User: An active-site cysteine, set between a tyrosine and a proline, marks the binding site on this bacterial glutaredoxin.

Target: MSEDARIVVYVTDYCPYCVMAKRLLDARTIPYRVVEIQDDETRQNIVEQTGWRTVPVILLDDELIGGYMELASLDQSGELKKRLESA

Starting minibinder: SRRELFRALAEIARFALRLAGMEEQAEEMAEMMAGGMISLEDRLEVLKEMYDYFERQPDSEDRRRLLGRLAVSIAQLKRLIAEEEAND

The two are predicted to dock like this:
């Protein structure tokens, strides 16, 4: 697990879309860190801070990407690679 | 057939997500399972996640029905994946 990964994926106990997000990142050999949301208060705080209401919640450099569909769109357009190359 | 399997996966995924209270995501996943650009392996791993979750839930008729359908579809996907690897 990469503790200093730029991508963070927040997940819950039941998260079929998280499976897809992780597989996409793995297929691209992109480092990421998984953070499991363990209670409703933490989940509400994440929603309040990011504006994103579903899981996964995916961040790049602490900025919201969104969920799986948003990650896949950035990947498909080439934008994900571009953002990862700019640090 | 592959098409019949994908339609069955869509219905199973829709049911699994609705049963967990995830209505909006259920329709999205169903569309992906029916004809999206995801791999057989992606489909398999999603079904395994659903199975693992519902296996831990309290017993109910819906749960028993869902787990039964998931087990059949998982077996069918594993066989299809193995067949395609053998033909490479």
């Amino acid at each position: 697990m990469s503790e200093d990964a730029r991508i963070v994926v927040y997940v819950t106990d039941y998260c079929p879309y998280c499976v897809m997000a992780k597989r996409l990142l793995d297929a691209r050999t992109i480092p990421y860190r998984v953070v499991e949301i363990q209670d409703d208060e933490t989940r509400q705080n994440i929603v309040e801070q990011t504006g994103w209401r579903t899981v996964p919640v995916i961040l790049l450099d602490d900025e919201l990407i969104g969920g799986y569909m948003e990650l896949a769109s950035l990947d498909q357009s080439g934008e994900l690679k571009k953002r990862l190359e700019s640090a | 057939s592959r098409r019949e399997l994908f339609r069955a996966l869509a219905e199973i995924a829709r049911f699994a997500l609705r049963l967990a209270g995830m209505e909006e995501q259920a329709e999205e996943m169903a569309e992906m399972m029916a004809g999206g650009m995801i791999s057989l392996e992606d489909r398999l791993e999603v079904l395994k996640e659903m199975y693992d979750y519902f296996e831990r839930q309290p017993d109910s008729e819906d749960r028993r029905r869902l787990l039964g359908r998931l087990a059949v579809s998982i077996a069918q996907l594993k066989r299809l994946i193995a067949e395609e690897e053998a033909n490479d």

How do they meet?

Reply: All structures and binding outcomes here are computed, not measured. Three binder helices and their connecting loops cover the target's Tyr14, Cys15, Pro16 and Tyr17, extending to its Met20 and Arg23. Each trial is compared with the template, the best design so far, initially the starting sequence.

User: How does combining Ala16 to Trp, Met32 to Leu and Tyr53 to Ile alter recognition of the target?

Reply: Predicted recognition worsens sharply, and no reliable complex emerges. In the template, Ala16 grazes the target's Tyr14, Tyr53 rests against it, and Met32 spans the target's Tyr17, Met20, Tyr68 and Met69. The loss cannot be assigned to any single substitution.

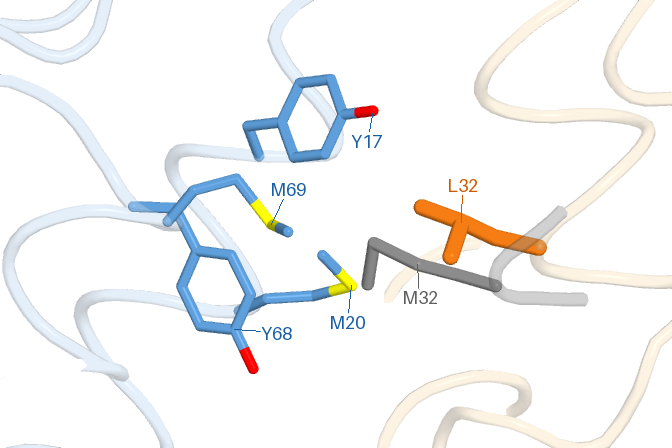
Met32 to Leu near the target's Tyr17, Met20, Tyr68 and Met69, with the old side chain gray, the new one orange and target residues blue. Dashes in these pictures mark polar contacts in a single prediction; a bond that most other predictions lack is treated as absent in the text.

User: Does the Glu49 to Asp variant show enhanced affinity?

Reply: No, predicted affinity is greatly diminished. Glu49, on the third helix, hydrogen-bonds to the target's Cys15 backbone and touches its Pro16 and Val19. Asp keeps only Val19. The charge is the same, so the shorter reach is the likely problem.

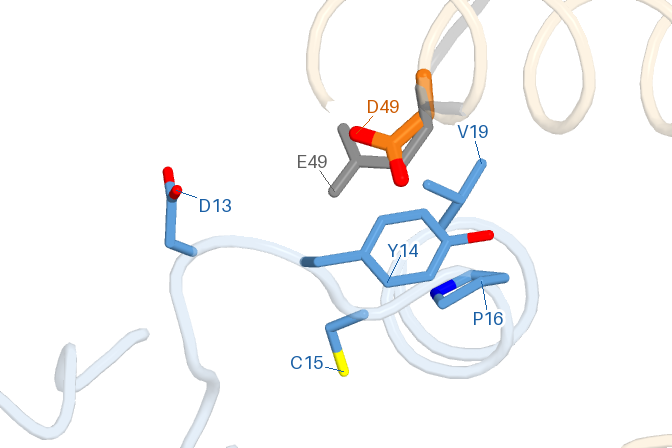
Glu49 to Asp near the target's Cys15, Pro16 and Val19.

User: Imagine a version differing only by Ala20 to Asn, Asp42 to Tyr and Glu49 to Arg. How would its affinity compare?

Reply: Predicted affinity is far lower, with no dependable binding arrangement. The substitutions replace a small side chain against the target's Tyr14, a salt-bridge partner for its Arg23, and the residue bonding to its Cys15. Any of these could matter.

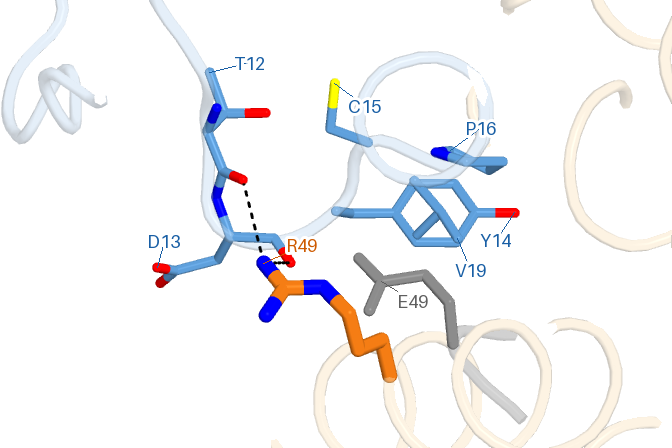
Glu49 to Arg near the target's Tyr14, Cys15, Pro16 and Val19.

User: Would Met29 to Leu bind better or worse?

Reply: Worse, by prediction. At this second-helix position, both residues touch the target's Pro16 and Tyr17 and hydrogen-bond to Tyr17 through their own backbone. However, the binder's Leu17 loses Pro16, suggesting that a branched side chain fits less easily than flexible methionine.

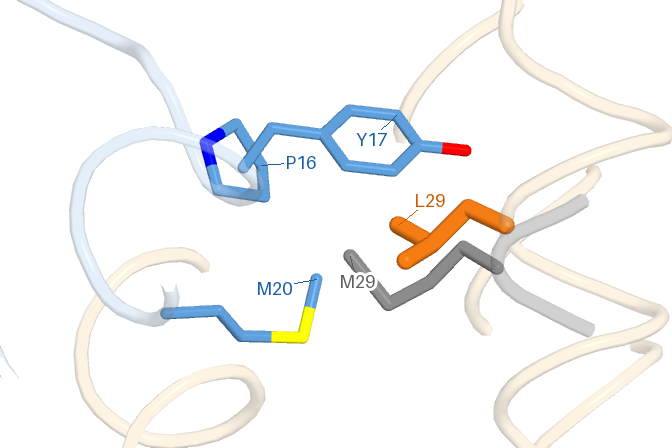
Met29 to Leu beside the target's Pro16, Tyr17 and Met20.

User: What does Asp42 to Glu do to recognition?

Reply: It worsens greatly in the prediction. Asp42, on the third helix, forms a salt bridge with the target's Arg23. Glu still touches Arg23 but loses the bridge, probably because its extra carbon misplaces the carboxylate.

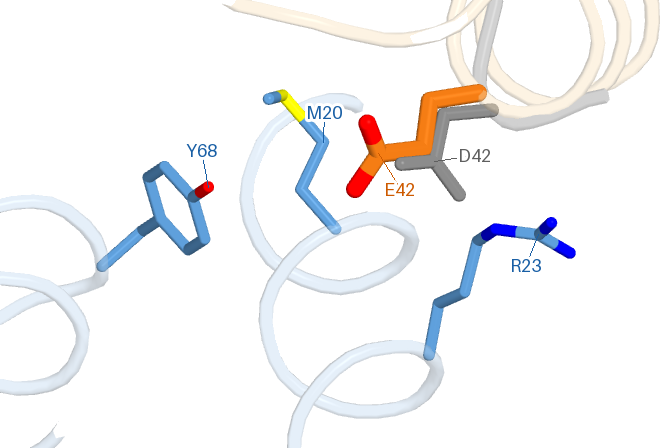
Asp42 to Glu near the target's Met20 and Arg23.

User: Does Ile38 to Lys enhance affinity?

Reply: No, computed affinity is much diminished. Ile38 lies in a loop against the target's Met20, whereas Lys makes no lasting contact. The binder's Arg56 also loses its salt bridge to the target's Asp13. A charged side chain seems a poor partner for greasy methionine.

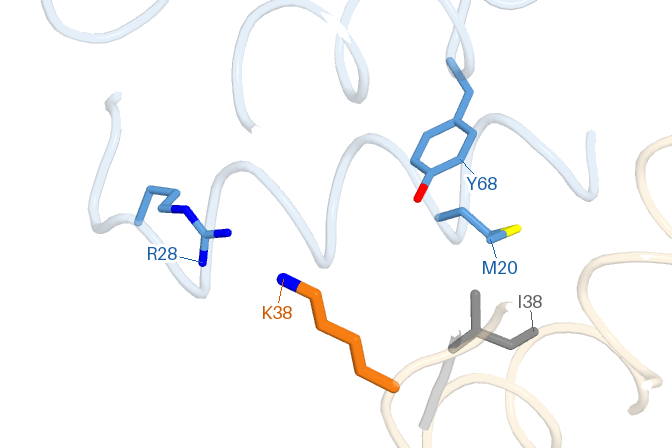
Ile38 to Lys near the target's Met20 and Tyr68.

User: Suppose only Glu45 changes, to Lys. How does affinity compare?

Reply: It is expected to be far lower. Both residues lie against the target's Arg23 from the third helix, but Lys brings positive charge close to positive charge. Repulsion is the likely cause.

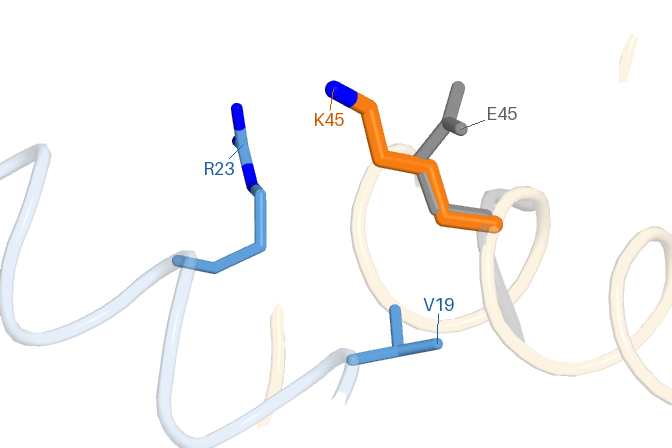
Glu45 to Lys near the target's Val19 and Arg23.

User: Would Leu17 to Trp bind better or worse?

Reply: Far worse, according to the prediction, which finds no convincing complex. Leu17 reaches from the first helix to the target's Tyr14 and Pro16, and tryptophan's double ring is probably too bulky for that space.

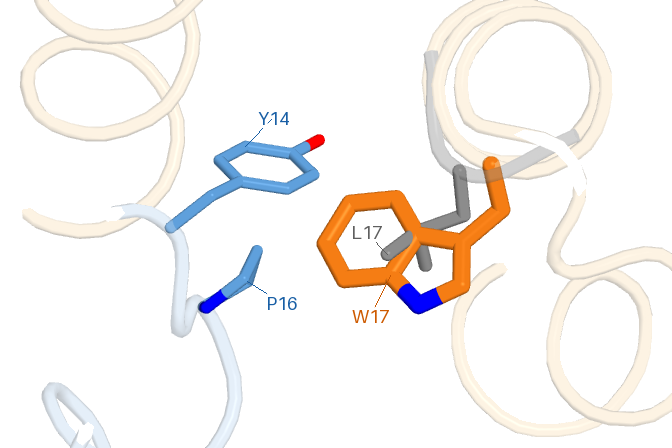
Leu17 to Trp, overlaid on the template's pose, beside the target's Tyr14 and Pro16.

User: How does Met50 to Trp alter recognition?

Reply: Modelled recognition deteriorates sharply. On the third helix, Trp keeps methionine's contacts with the target's Tyr14 and Pro16 and adds a hydrogen bond to Tyr14. The binder's Met22 gains Pro16, but its Leu17, Met32 and Val46 lose the target's Tyr14, Tyr17 and Met20, respectively. The large ring apparently disturbs more than it adds.

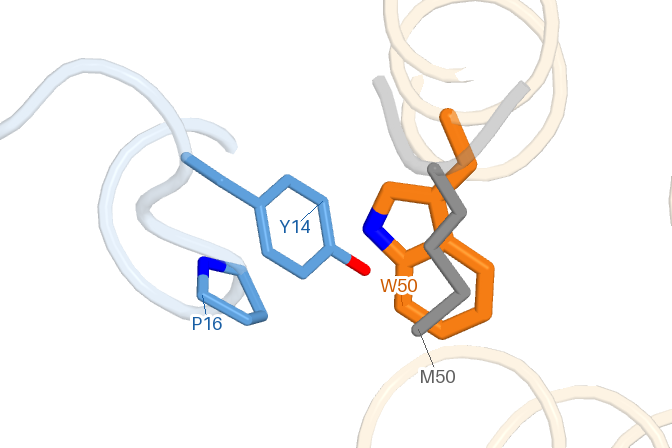
Met50 to Trp beside the target's Tyr14 and Pro16.

User: Does the Glu41 to Leu variant have enhanced affinity?

Reply: No, predicted affinity is comparable, and the template stays. Either residue only brushes the target's Arg23, so this third-helix position seems peripheral.

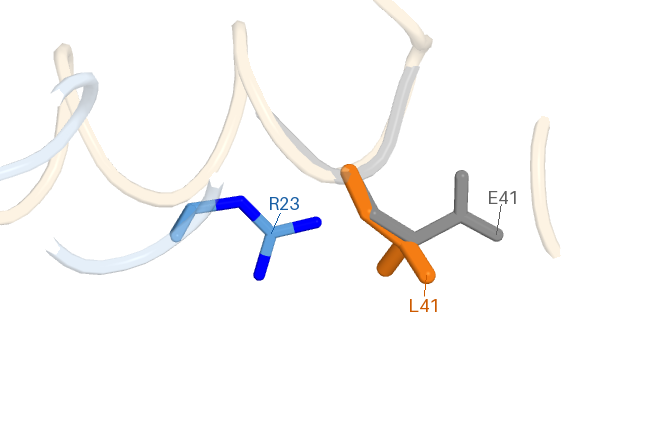
Glu41 to Leu near the target's Arg23.

User: Imagine Val46 to Ser alone. How would affinity compare?

Reply: It is computed to be far lower. Val46 presses against the target's Met20 from the third helix, while Ser merely skims its Pro16 and Val19. The binder's Leu17 also loses the target's Tyr14 and Pro16. Small, polar serine probably leaves a hydrophobic space underfilled.

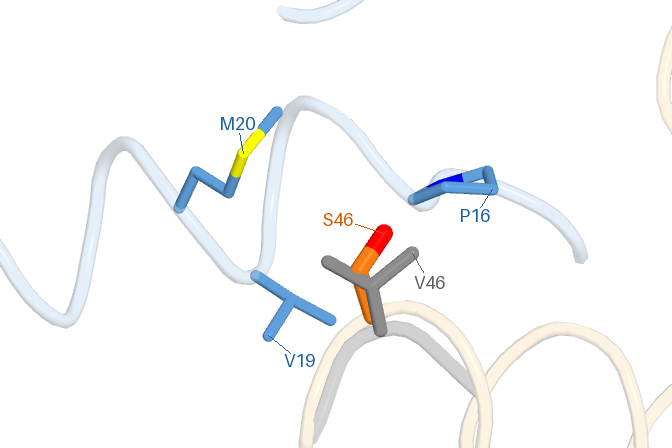
Val46 to Ser near the target's Pro16, Val19 and Met20.

User: Would Met22 to Val, Met29 to Leu and Arg56 to Leu together bind better or worse?

Reply: Far worse, by prediction. Val22 still touches the target's Tyr14, and Leu29 its Pro16 and Tyr17, but Leu56 cannot keep the salt bridge to its Asp13. The binder's Leu17 and Met50 both lose Pro16. Leu29 alone costs less, so the other substitutions probably contribute, in unknown shares.

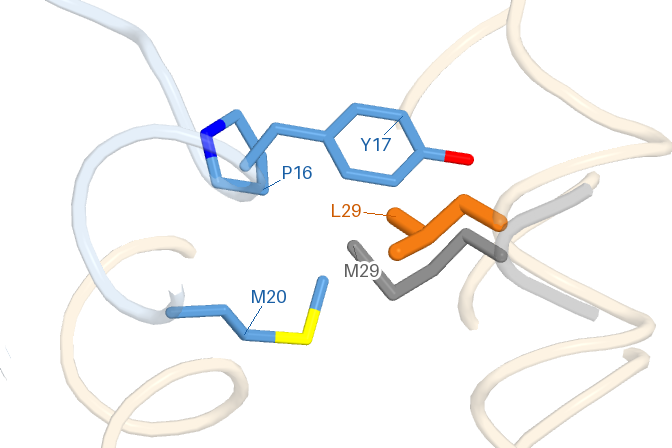
Met29 to Leu, within the combined variant, beside the target's Pro16, Tyr17 and Met20.

User: How does Gln25 to Phe affect recognition?

Reply: Predicted recognition is much poorer. Both residues reach the target's Tyr17 and Thr54 from the second helix, but Phe cannot make glutamine's hydrogen bond to the target's Val55 backbone. The binder's Leu17 and Met32 also lose the target's Pro16 and Met69, respectively, so ring bulk may matter alongside polarity.

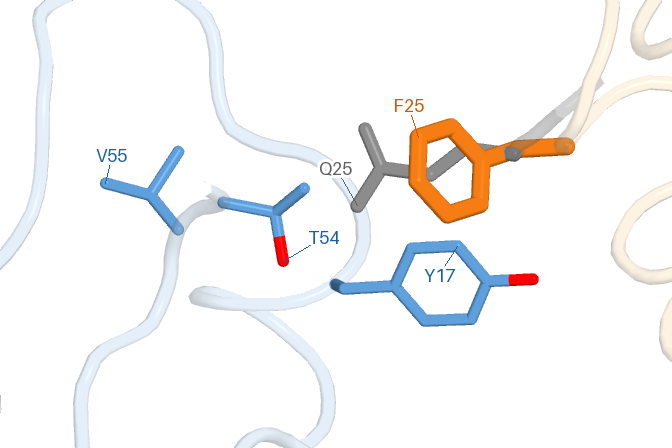
Gln25 to Phe near the target's Tyr17, Thr54 and Val55.

User: Is affinity enhanced by Asp42 to Gly?

Reply: No, it is predicted to fall steeply. Gly hardly reaches the target's Arg23 and may also loosen the helix. As with Glu here, the salt bridge disappears, supporting the inference that it matters.

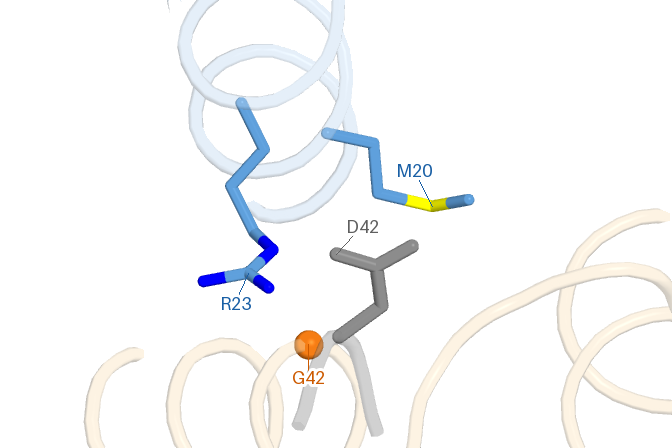
Asp42 to Gly near the target's Met20 and Arg23.

User: Picture a version differing only by Glu49 to His. How would its affinity compare?

Reply: Predicted affinity is higher, and this variant becomes the template. His keeps the hydrogen bond to the target's Cys15 backbone and the contacts with its Pro16 and Val19, while also nestling against its Tyr14 and Cys15. The ring seems to supply the reach that Asp lacks, plus a broader surface. Negative charge appears unnecessary here.

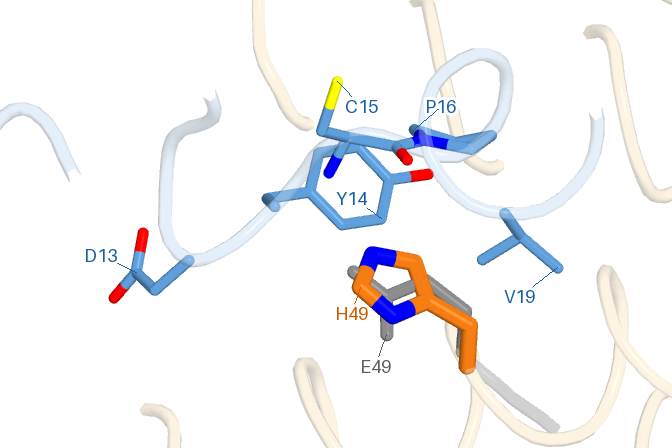
Glu49 to His beside the target's Tyr14, Cys15, Pro16 and Val19.

User: Would Leu17 to Phe, Met29 to Phe and His49 to Asp together bind better or worse than this template?

Reply: Worse, in the prediction. Phe17 keeps the target's Tyr14 and Pro16, but Phe29 loses its Met20, which Met29 touches in this template. Asp49 again holds only the target's Val19, and the binder's Gln25 loses the target's Tyr17 and Val55. Asp49 is a plausible culprit given its earlier result, though it is not isolated here.

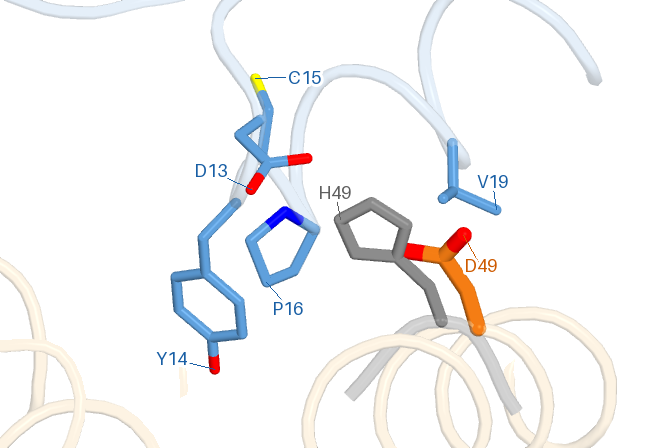
His49 to Asp near the target's Tyr14, Cys15, Pro16 and Val19.

User: How does Glu28 to Arg alter recognition?

Reply: Predicted recognition is essentially unchanged, so the template stays. Glu28, on the second helix, hydrogen-bonds to the target's Tyr17 and touches its Met69, while Arg only grazes them. The contacts do not explain why that loss costs so little.

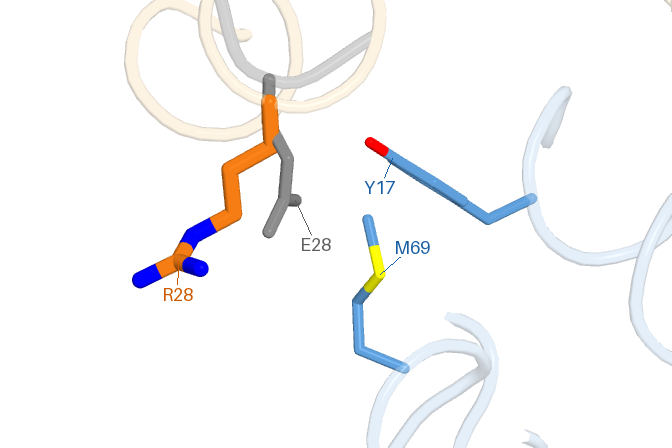
Glu28 to Arg near the target's Tyr17 and Met69.

User: Does the Met29 to Tyr variant show enhanced affinity?

Reply: No, modelled affinity is greatly diminished. Tyr keeps the target's Pro16 and Tyr17 and hydrogen-bonds to the latter's backbone, but loses its Met20. The binder's Leu17 loses Pro16, and its Gln25 loses the target's Tyr17 and Val55. Like Leu and Phe here, Tyr seems to unsettle neighbors that methionine accommodates.

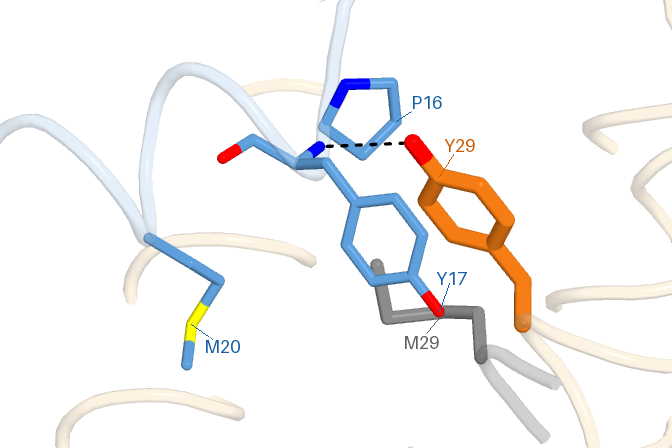
Met29 to Tyr beside the target's Pro16, Tyr17 and Met20.

User: Imagine Leu17 to Met, Met37 to Glu and Glu55 to Arg together. How would affinity compare?

Reply: Predicted affinity is higher, and all three enter the template. Met17 keeps leucine's contacts with the target's Tyr14 and Pro16. Loop position 37, previously out of contact, now brushes the target's Gln76, while position 55 has no stable contact either way. The binder's Asp42 gains the target's Met20, and its Gln25 loses the bond to the target's Val55. These shifts do not clearly explain the gain, and no single substitution can take credit.

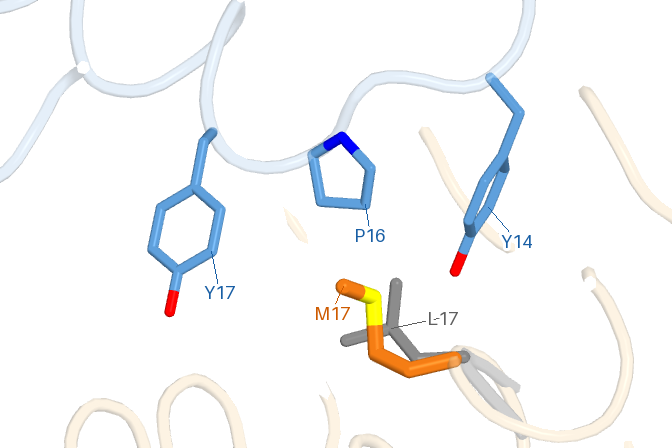
Leu17 to Met beside the target's Tyr14, Pro16 and Tyr17.

User: Which design is best overall?

Reply: This last template, carrying Leu17 to Met, Met37 to Glu, Glu49 to His and Glu55 to Arg. It is predicted to bind better than the start, with a confidently modelled interface.

Final sequence: SRRELFRALAEIARFAMRLAGMEEQAEEMAEMMAGGEISLEDRLEVLKHMYDYFRRQPDSEDRRRLLGRLAVSIAQLKRLIAEEEAND

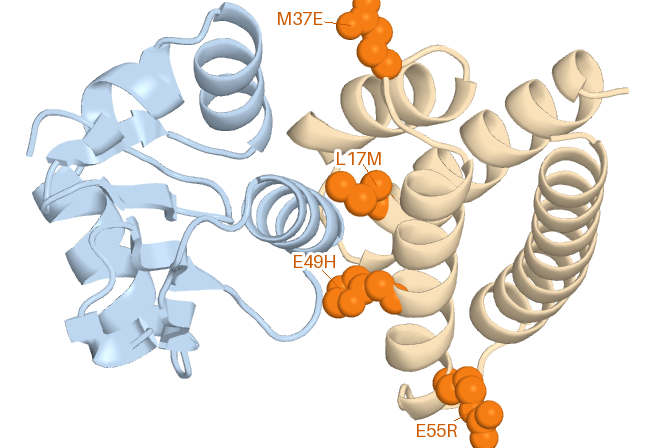
The final complex, with the target pale blue, the binder pale orange and side chains differing from the start as orange spheres.

User: What does this target want from a binder?

Reply: The predictions favor closely fitted hydrophobic side chains around the target's Tyr14, Pro16 and Tyr17: methionine at binder positions 29 and 50, and methionine or leucine at 17. The binder's Ala20, Met22, Met32, Tyr53 and Phe54 complete that surface, though none is tested alone. The target's Met20 suits nonpolar partners, Ile38 and Val46.

Among polar contacts, the predictions favor His49, which both reaches the target's Cys15 backbone and covers the surface around it. Near the target's Arg23, they favor Asp42 for its salt bridge and Glu45 for its compatible charge. Gln25 is preferred to Phe, although its backbone bond is absent from the final design. Positions 28 and 41 tolerate the substitutions tried.

They disfavor large rings at binder positions 17, 25, 29 and 50, leucine at 29, lysine at 38 or 45, and serine at 46. Even swaps that preserve charge, Asp42 to Glu and Glu49 to Asp, carry a large predicted cost, so side-chain length deserves as much care as charge.